Interviewer: How does an antibody grip a largely helical surface where oily side chains sit among charged and polar ones? That is the problem posed by this RelE/ParE family toxin of a type II toxin-antitoxin system from Lentilactobacillus kefiri.

The target: MEKYELLYTDSFANSLDTFISDWKKLKLSQKKIDQYVQKIFELVHSLEYFSDRFADVTDLYQFDQRTRRILIGRQYAIMYRVDQKSRRVYVGSLVSQTQMNFKF

The starting Fv: VH: EVQLVESGGDLVKPGGSLKLSCAASGFTFSDYSMSWVRQTPDKRLEWVATIEKYLGDTYYPDSVKGRFTISRDNAKNTLYLQMSSLKSEDSAMYYCARARILLGWYFDYWGQGTLVTVSA VL: DIVMTQSPSSLTVTAGEKVTMSCTSSQSLTQFNGYYNSLTWYQQKPGQPPKVLIYWASNRFSGVPDRFTGSGSGTDFTLTISSVQAEDLAVYYCQNGDLNSVTFGGGTKLELK

Modelled complex:
Amino acid sequence: MEKYELLYTDSFANSLDTFISDWKKLKLSQKKIDQYVQKIFELVHSLEYFSDRFADVTDLYQFDQRTRRILIGRQYAIMYRVDQKSRRVYVGSLVSQTQMNFKF
Amino acid sequence: EVQLVESGGDLVKPGGSLKLSCAASGFTFSDYSMSWVRQTPDKRLEWVATIEKYLGDTYYPDSVKGRFTISRDNAKNTLYLQMSSLKSEDSAMYYCARARILLGWYFDYWGQGTLVTVSA
Amino acid sequence: DIVMTQSPSSLTVTAGEKVTMSCTSSQSLTQFNGYYNSLTWYQQKPGQPPKVLIYWASNRFSGVPDRFTGSGSGTDFTLTISSVQAEDLAVYYCQNGDLNSVTFGGGTKLELK
């Protein structure tokens, strides 16, 4: 089983920060916010192995590079890309599942 | 290109007051938390103040709490630091910084700084 | 407050050498079952403001060369430069990002022979 190196993009960091801010505006408890953040990191770290197992959404969002999506419940998703030659996973934006206009 | 330009540093006497400004460009200012971080003459770095994006909550270390006030004007893309009751230990280069604070604090872009000297 | 201790205070090395410097915090900076560490590294070149190099202990900021590697967890963190270049002459600072106590280490000055 090949282990892939995870690389977090600026888009991931920016979108995560924005979602945490939005969750605070919606008055979610800090405990609930922490649970979401922990789940996000768990899912992303799972991509060290079997990184091709989630849906290819390249055509859905009209990306110019092969892009996959991890669903988080019914509301959110994490974009990522796999470079098999370098054995790297690039973690892109955290988005809402209804969002269609975003940068990887 | 993110740019942060500080101004308002000066020589002031102990007990005096000074207002620093930071002009921001190259990003959507209202979408980011902002901070002041200072560097003392011995090169030690010290966080001074943070103001959150959106709700505008402010945070200060005990060393400046009650003496310094951070504020922002999102319409002018400008961050401010009002300093009062200045002490010699407040002498430093004051940097404006763009902050990430909601999942651990770090400062991803810094200005060139403005020098504050507090001396009798 | 969380005390950040950096060692050594200065290093003198030859270009091309591997450099390792350490940062120790007085309290653990690890959260979320070990997945997250609130530790940041900055580079400050002479006459310039600090620049972020690495956040979350090991994540390189955009544009930072691959020769810079952050590692560690808990209270013990390391910045490694795999092959030092002339432009790496700087002071390197670590910073804890804990919401209650944002503090910096005293710095490690890197000099080239």

Designer: Each effect rests on a computed assessment of a modelled complex, so neither structures nor outcomes are measured. Numbering runs sequentially along each chain. Antibody residues carry VH or VL, and unlabelled residues are the target's.

Interviewer: What does VH p.Tyr54Ile do in CDR-H2?

Designer: It is predicted to be tolerated, and the working design stays unchanged. Tyrosine rests against Ser21 and Lys25; isoleucine keeps both and adds Lys24, suggesting that a ring is unnecessary here.

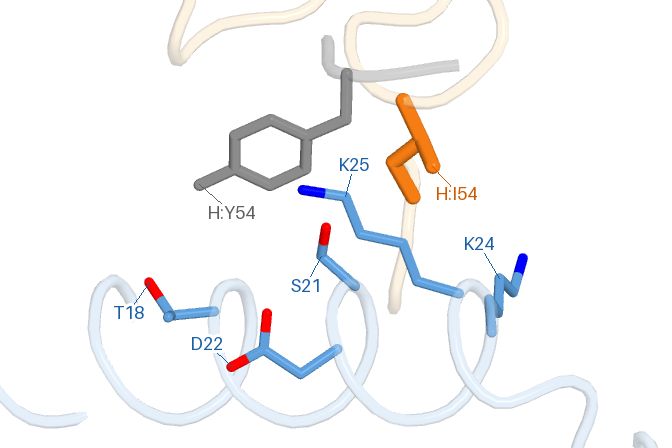
VH p.Tyr54Ile near Ser21, Lys24 and Lys25, with the old side chain gray, the new one orange and target residues blue. Only one of the repeated predictions is pictured each time, with dashes for its possible hydrogen bonds; the description keeps to bonds found in a majority of the models.

Interviewer: And VL p.Tyr55Trp, in the framework?

Designer: It ranks about level. Tryptophan packs against Tyr8 and Ala13, which tyrosine only grazes. Other contacts shift, including the loss of two salt bridges, possibly offsetting the closer fit.

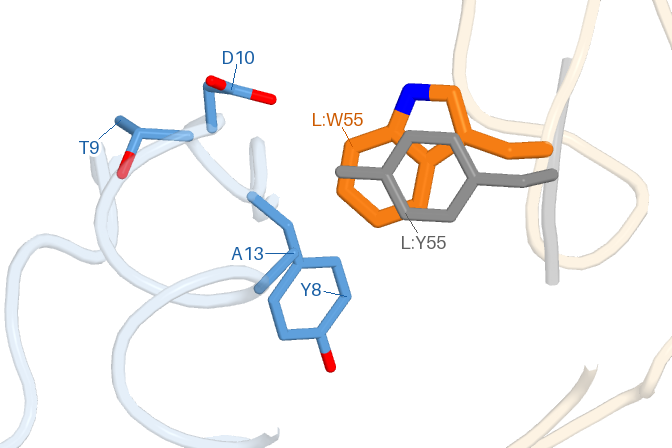
VL p.Tyr55Trp beside Tyr8 and Ala13.

Interviewer: What about VL p.Ser62Arg in CDR-L2?

Designer: Predicted affinity holds steady. Serine hardly reaches Asp10, while arginine forms a salt bridge with it. Such a pair may gain little over contact with water.

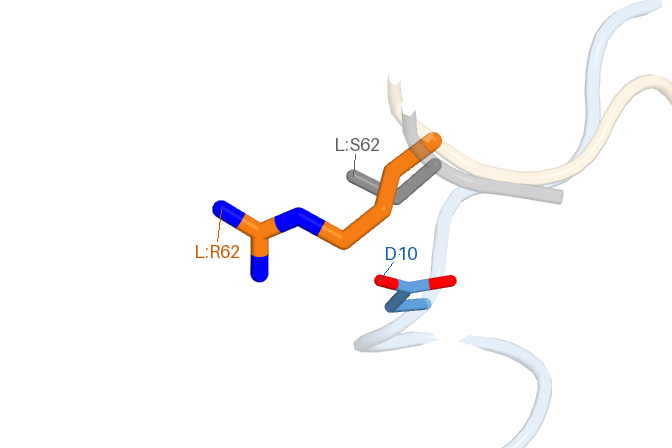
VL p.Ser62Arg beside Asp10.

Interviewer: How does VH p.Tyr32Glu fare in CDR-H1?

Designer: It ranks lower. Tyrosine merely brushes Asn14, and glutamate finds no stable partner. Two VL salt bridges also disappear, but the contacts leave the cause unclear.

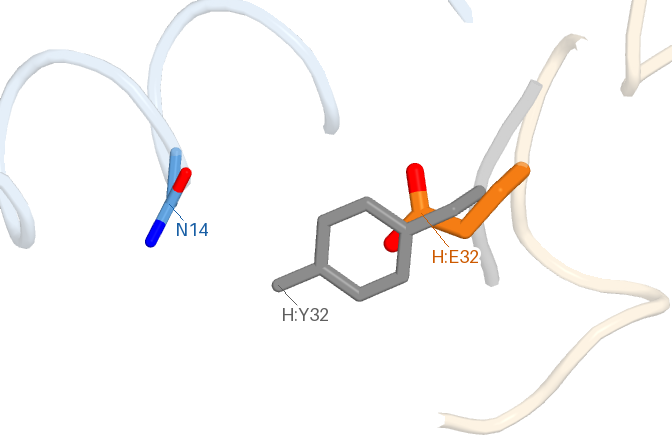
VH p.Tyr32Glu near Asn14.

Interviewer: What happens with VL p.Tyr55Phe?

Designer: The variant performs much the same in silico. Without the hydroxyl, light contact with Tyr8, Thr9, Asp10 and Ala13 shrinks to Tyr8 alone. All three aromatics seem acceptable here.

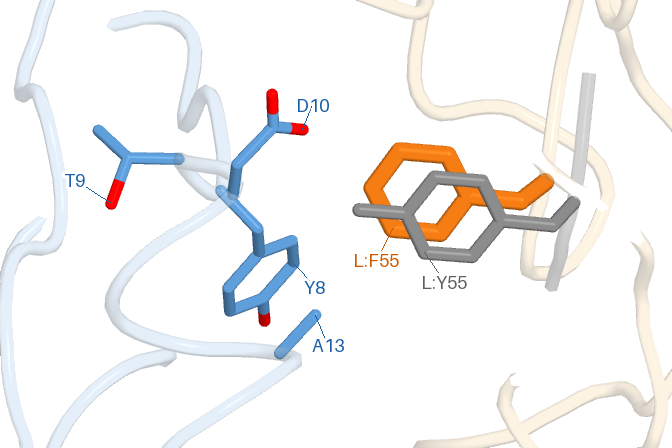
VL p.Tyr55Phe near Tyr8, Thr9, Asp10 and Ala13.

Interviewer: And VL p.Tyr35Ile in CDR-L1?

Designer: It is predicted to be severely damaging. Tyrosine lies across Phe41, Glu42 and His45 on a target helix. With isoleucine, no reliable binding arrangement emerges, so hydrophobicity alone appears insufficient.

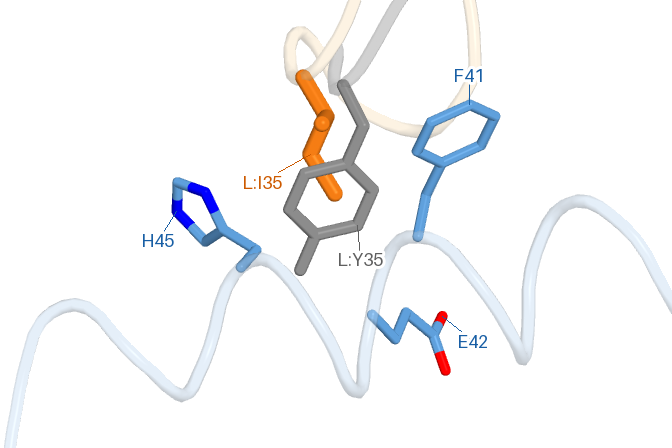
VL p.Tyr35Ile with Phe41, Glu42 and His45.

Interviewer: What comes of VH p.Leu102Ala in CDR-H3?

Designer: Predicted affinity increases, and this becomes the working design. Alanine keeps leucine's packing against Asp17 and Ile20 and adds a backbone hydrogen bond to Asp17. The smaller side chain probably lets the loop settle closer. VL Tyr55 also gains a hydrogen bond to Asp10.

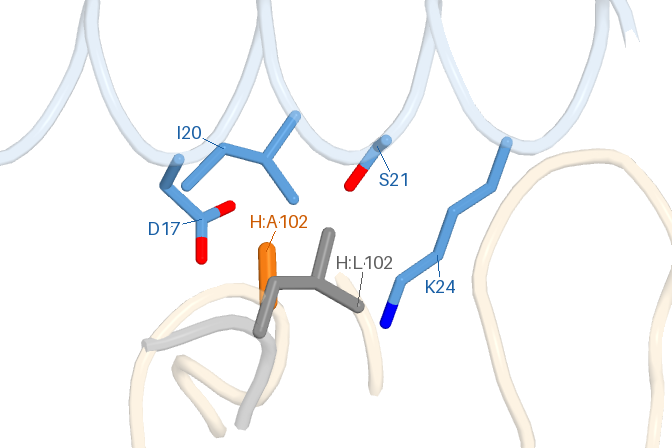
VH p.Leu102Ala beside Asp17 and Ile20.

Interviewer: What about VL p.Phe32Gly in CDR-L1?

Designer: That variant is predicted to bind more weakly. The phenyl ring covers Asp34, Val37 and Gln38, whereas glycine makes no lasting contact, presumably leaving that stretch of helix exposed.

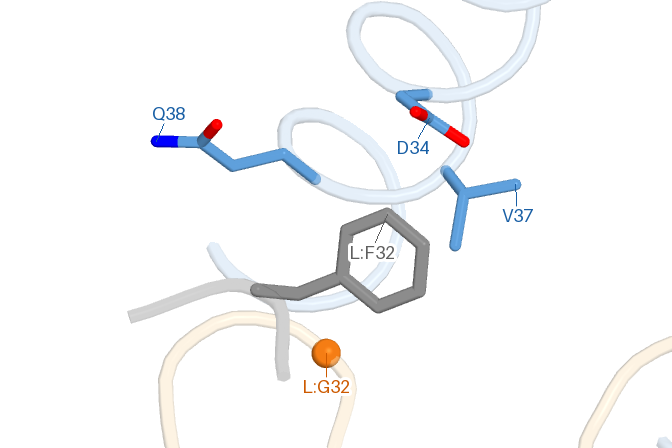
VL p.Phe32Gly near Asp34, Val37 and Gln38.

Interviewer: And VL p.Tyr35Thr?

Designer: It underperforms in silico. Threonine still reaches Phe41 and His45 but loses Glu42, and VH Ile101 loses its backbone hydrogen bond to Asp17. A short, branched side chain seems a poor replacement for a broad ring.

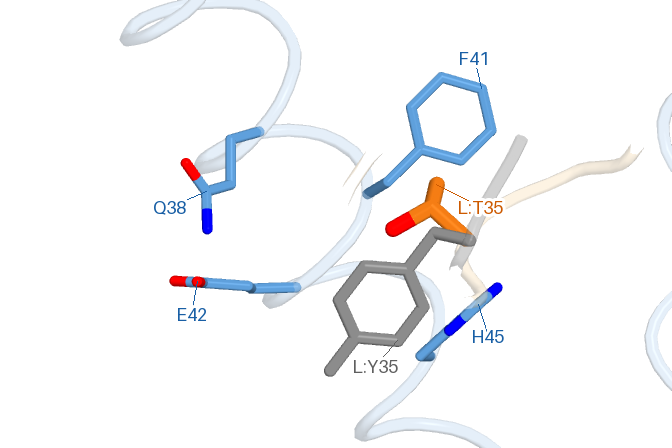
VL p.Tyr35Thr beside Phe41, Glu42 and His45.

Interviewer: Where does VL p.Phe61His in CDR-L2 land?

Designer: About even with the working design. Histidine only skims Asp10, where phenylalanine packs against it. Neighbouring VL Ser62 gains a hydrogen bond to that aspartate, which may compensate.

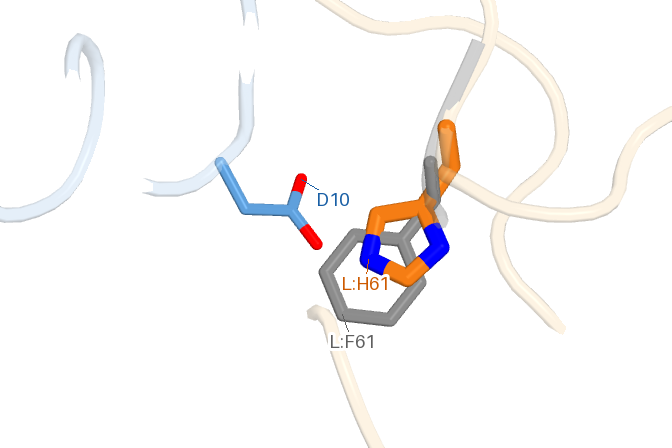
VL p.Phe61His near Asp10.

Interviewer: What does VL p.Phe32Lys do?

Designer: Predicted affinity decreases. Lysine forms a salt bridge with Asp34 but gives up the ring's packing on Asp34, Val37 and Gln38. Covering that surface apparently matters more than pairing its charge.

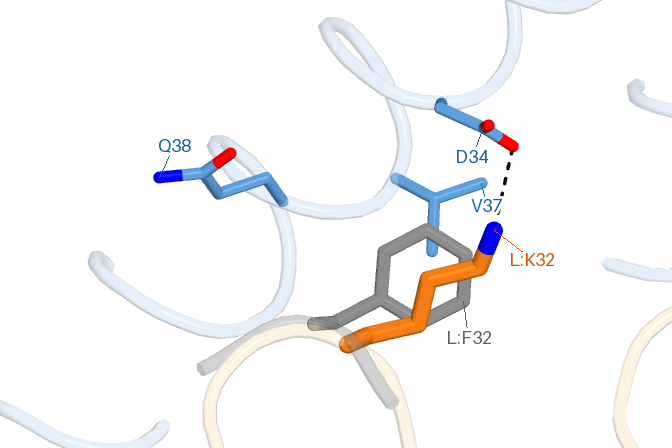
VL p.Phe32Lys beside Asp34, Val37 and Gln38.

Interviewer: And VL p.Arg60Pro in CDR-L2?

Designer: It is predicted to be advantageous and joins the working design. By now arginine has lost its original salt bridge with Glu5 and scarcely contacts Asp10. Proline packs against Leu7 on a target strand, although VL Tyr55 loses its hydrogen bond. Nonpolar contact and a stiffer loop could both contribute.

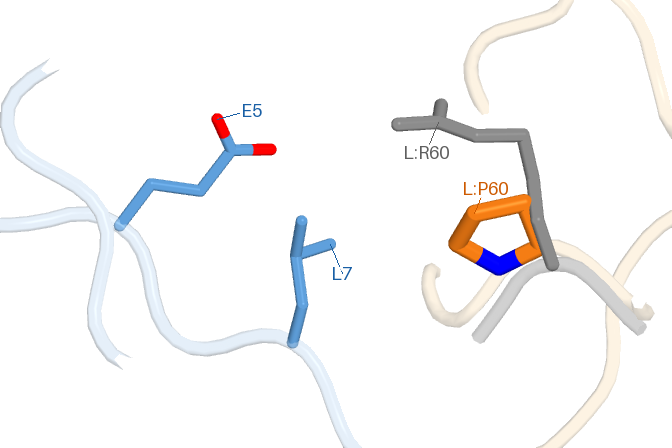
VL p.Arg60Pro near Glu5 and Leu7.

Interviewer: How about VH p.Arg100Leu in CDR-H3?

Designer: It outperforms the working design in silico and is carried forward. Arginine touches and hydrogen-bonds to Asn14; leucine trades that bond for packing across Ala13, Asn14 and Asp17, probably fitting the helix better. VH Lys53 gains a hydrogen bond to Thr18, while VL Tyr55 and VL Phe61 engage Asp10.

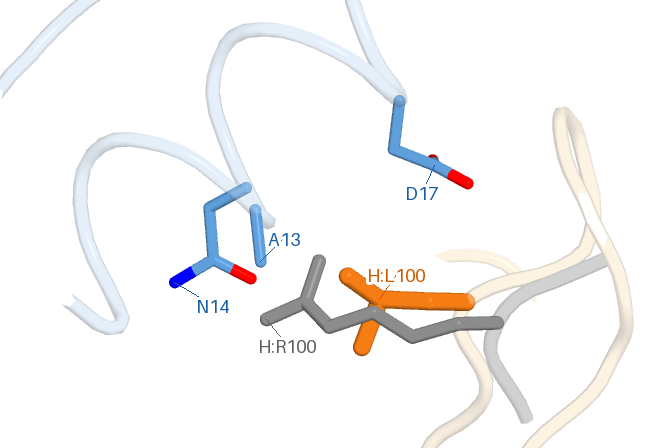
VH p.Arg100Leu beside Ala13, Asn14 and Asp17.

Interviewer: What does VL p.Phe32Gly do in this background?

Designer: Again it ranks lower. The ring now reaches Phe41 as well as Asp34, Val37 and Gln38, and glycine forfeits all of that. New contact between VH Leu103 and Leu16 does not appear to repay the loss.

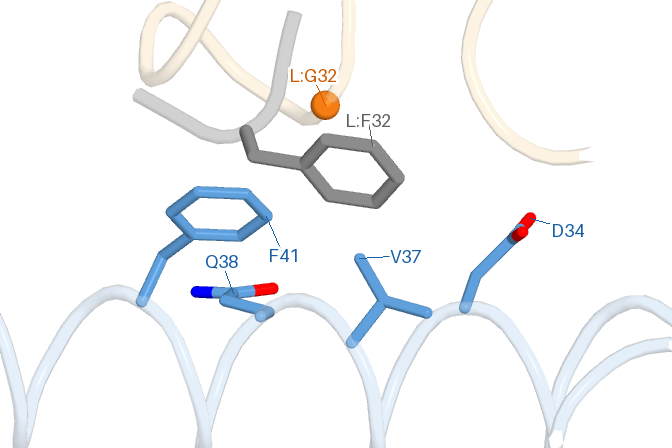
VL p.Phe32Gly near Asp34, Val37, Gln38 and Phe41.

Interviewer: And VH p.Ala102Tyr?

Designer: The prediction is for weaker binding. Tyrosine keeps alanine's contacts, including the backbone hydrogen bond, and adds Ser21 and Lys24. However, VH Leu103 loses Phe41 while gaining Leu16. Since leucine also trails alanine here, bulk may disturb how the loop sits.

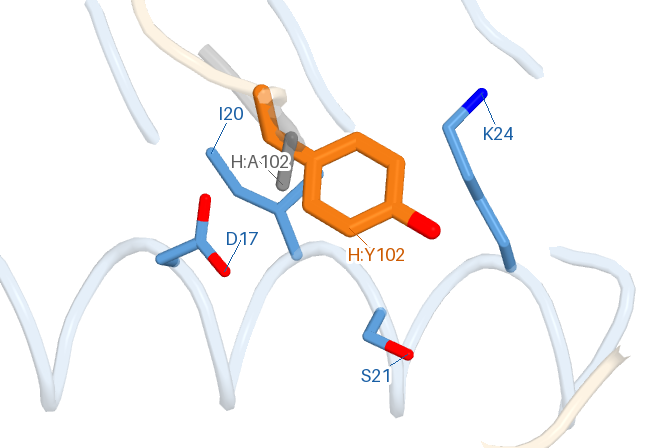
VH p.Ala102Tyr beside Asp17, Ile20, Ser21 and Lys24.

Interviewer: What about VL p.Ser62Ile?

Designer: It is predicted to be neutral. Packing against Asp10 replaces a backbone hydrogen bond to it, while VL Tyr55 and VL Phe61 lose their hold there. As with arginine, the position seems permissive.

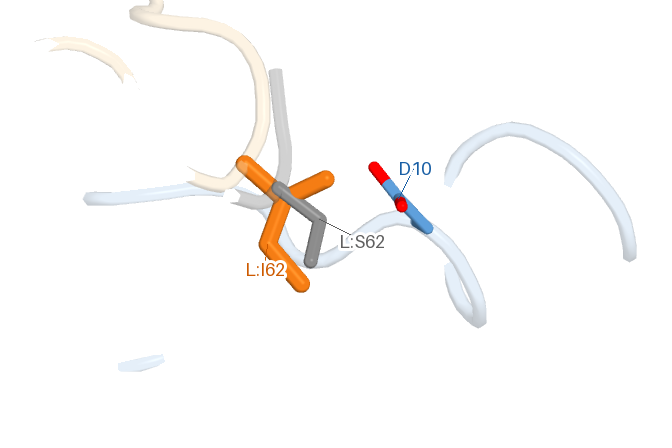
VL p.Ser62Ile beside Asp10.

Interviewer: And VL p.Phe61Pro?

Designer: The ranking hardly moves, so phenylalanine stays. Proline barely reaches Asp10, and VL Tyr55 loses its hydrogen bond to it. As with histidine, the ring's packing looks dispensable.

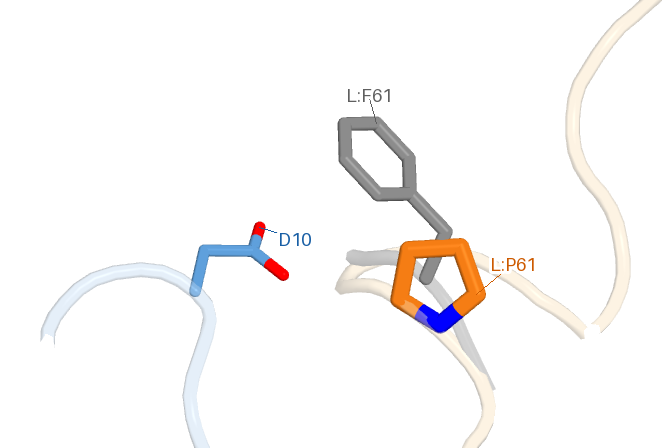
VL p.Phe61Pro near Asp10.

Interviewer: What happens with VL p.Tyr35Lys?

Designer: Predicted affinity decreases sharply. Lysine keeps only His45, losing Phe41 and Glu42, and forms no salt bridge with that glutamate. Like isoleucine and threonine, it lacks the flat ring this patch seems to need.

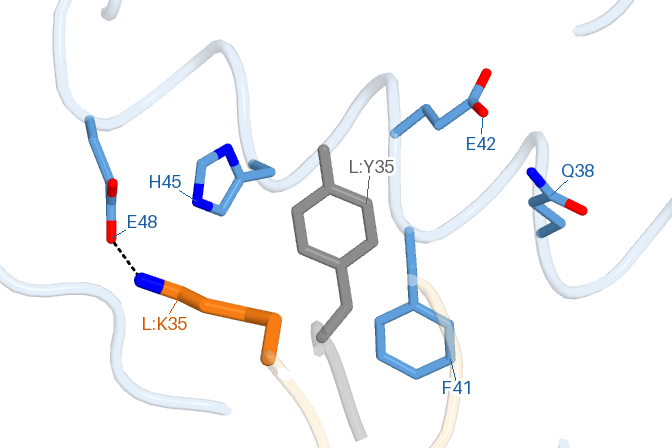
VL p.Tyr35Lys near Phe41, Glu42 and His45.

Interviewer: Which design ranks highest overall?

Designer: The one carrying VH p.Arg100Leu/p.Leu102Ala and VL p.Arg60Pro. It is predicted to bind far more tightly than the starting Fv, with a confidently modelled interface.

Its sequence: VH: EVQLVESGGDLVKPGGSLKLSCAASGFTFSDYSMSWVRQTPDKRLEWVATIEKYLGDTYYPDSVKGRFTISRDNAKNTLYLQMSSLKSEDSAMYYCARALIALGWYFDYWGQGTLVTVSA VL: DIVMTQSPSSLTVTAGEKVTMSCTSSQSLTQFNGYYNSLTWYQQKPGQPPKVLIYWASNPFSGVPDRFTGSGSGTDFTLTISSVQAEDLAVYYCQNGDLNSVTFGGGTKLELK

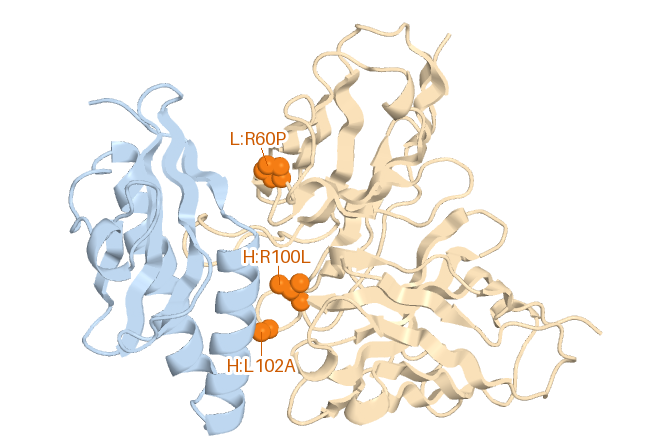
The final complex, with the target pale blue, the antibody pale orange and the changed side chains as orange spheres.

Interviewer: So what does this target want from a binder?

Designer: The predictions favor aromatic cover on the helix around Phe41, from VL Phe32 and VL Tyr35. On the helix around Asp17, they favor leucine at VH 100 and a small residue at VH 102, with the loop backbone hydrogen-bonding to that aspartate. At the strand, they favor VL Pro60 against Leu7.

VH Leu103 spans both helices, VH Lys53 pairs with Asp17, and VL Trp56 covers Tyr8, Phe12 and Ala13, though none of these is tested by substitution. VH 54 and VL 55, 61 and 62 tolerate the changes tried.

The predictions argue against removing either tested CDR-L1 ring, adding bulk at VH 102 or placing glutamate at VH 32. They also give no reason to chase salt bridges: the one added at VL 62 brings no gain, and the one at VL 32 fails to make up for lost packing.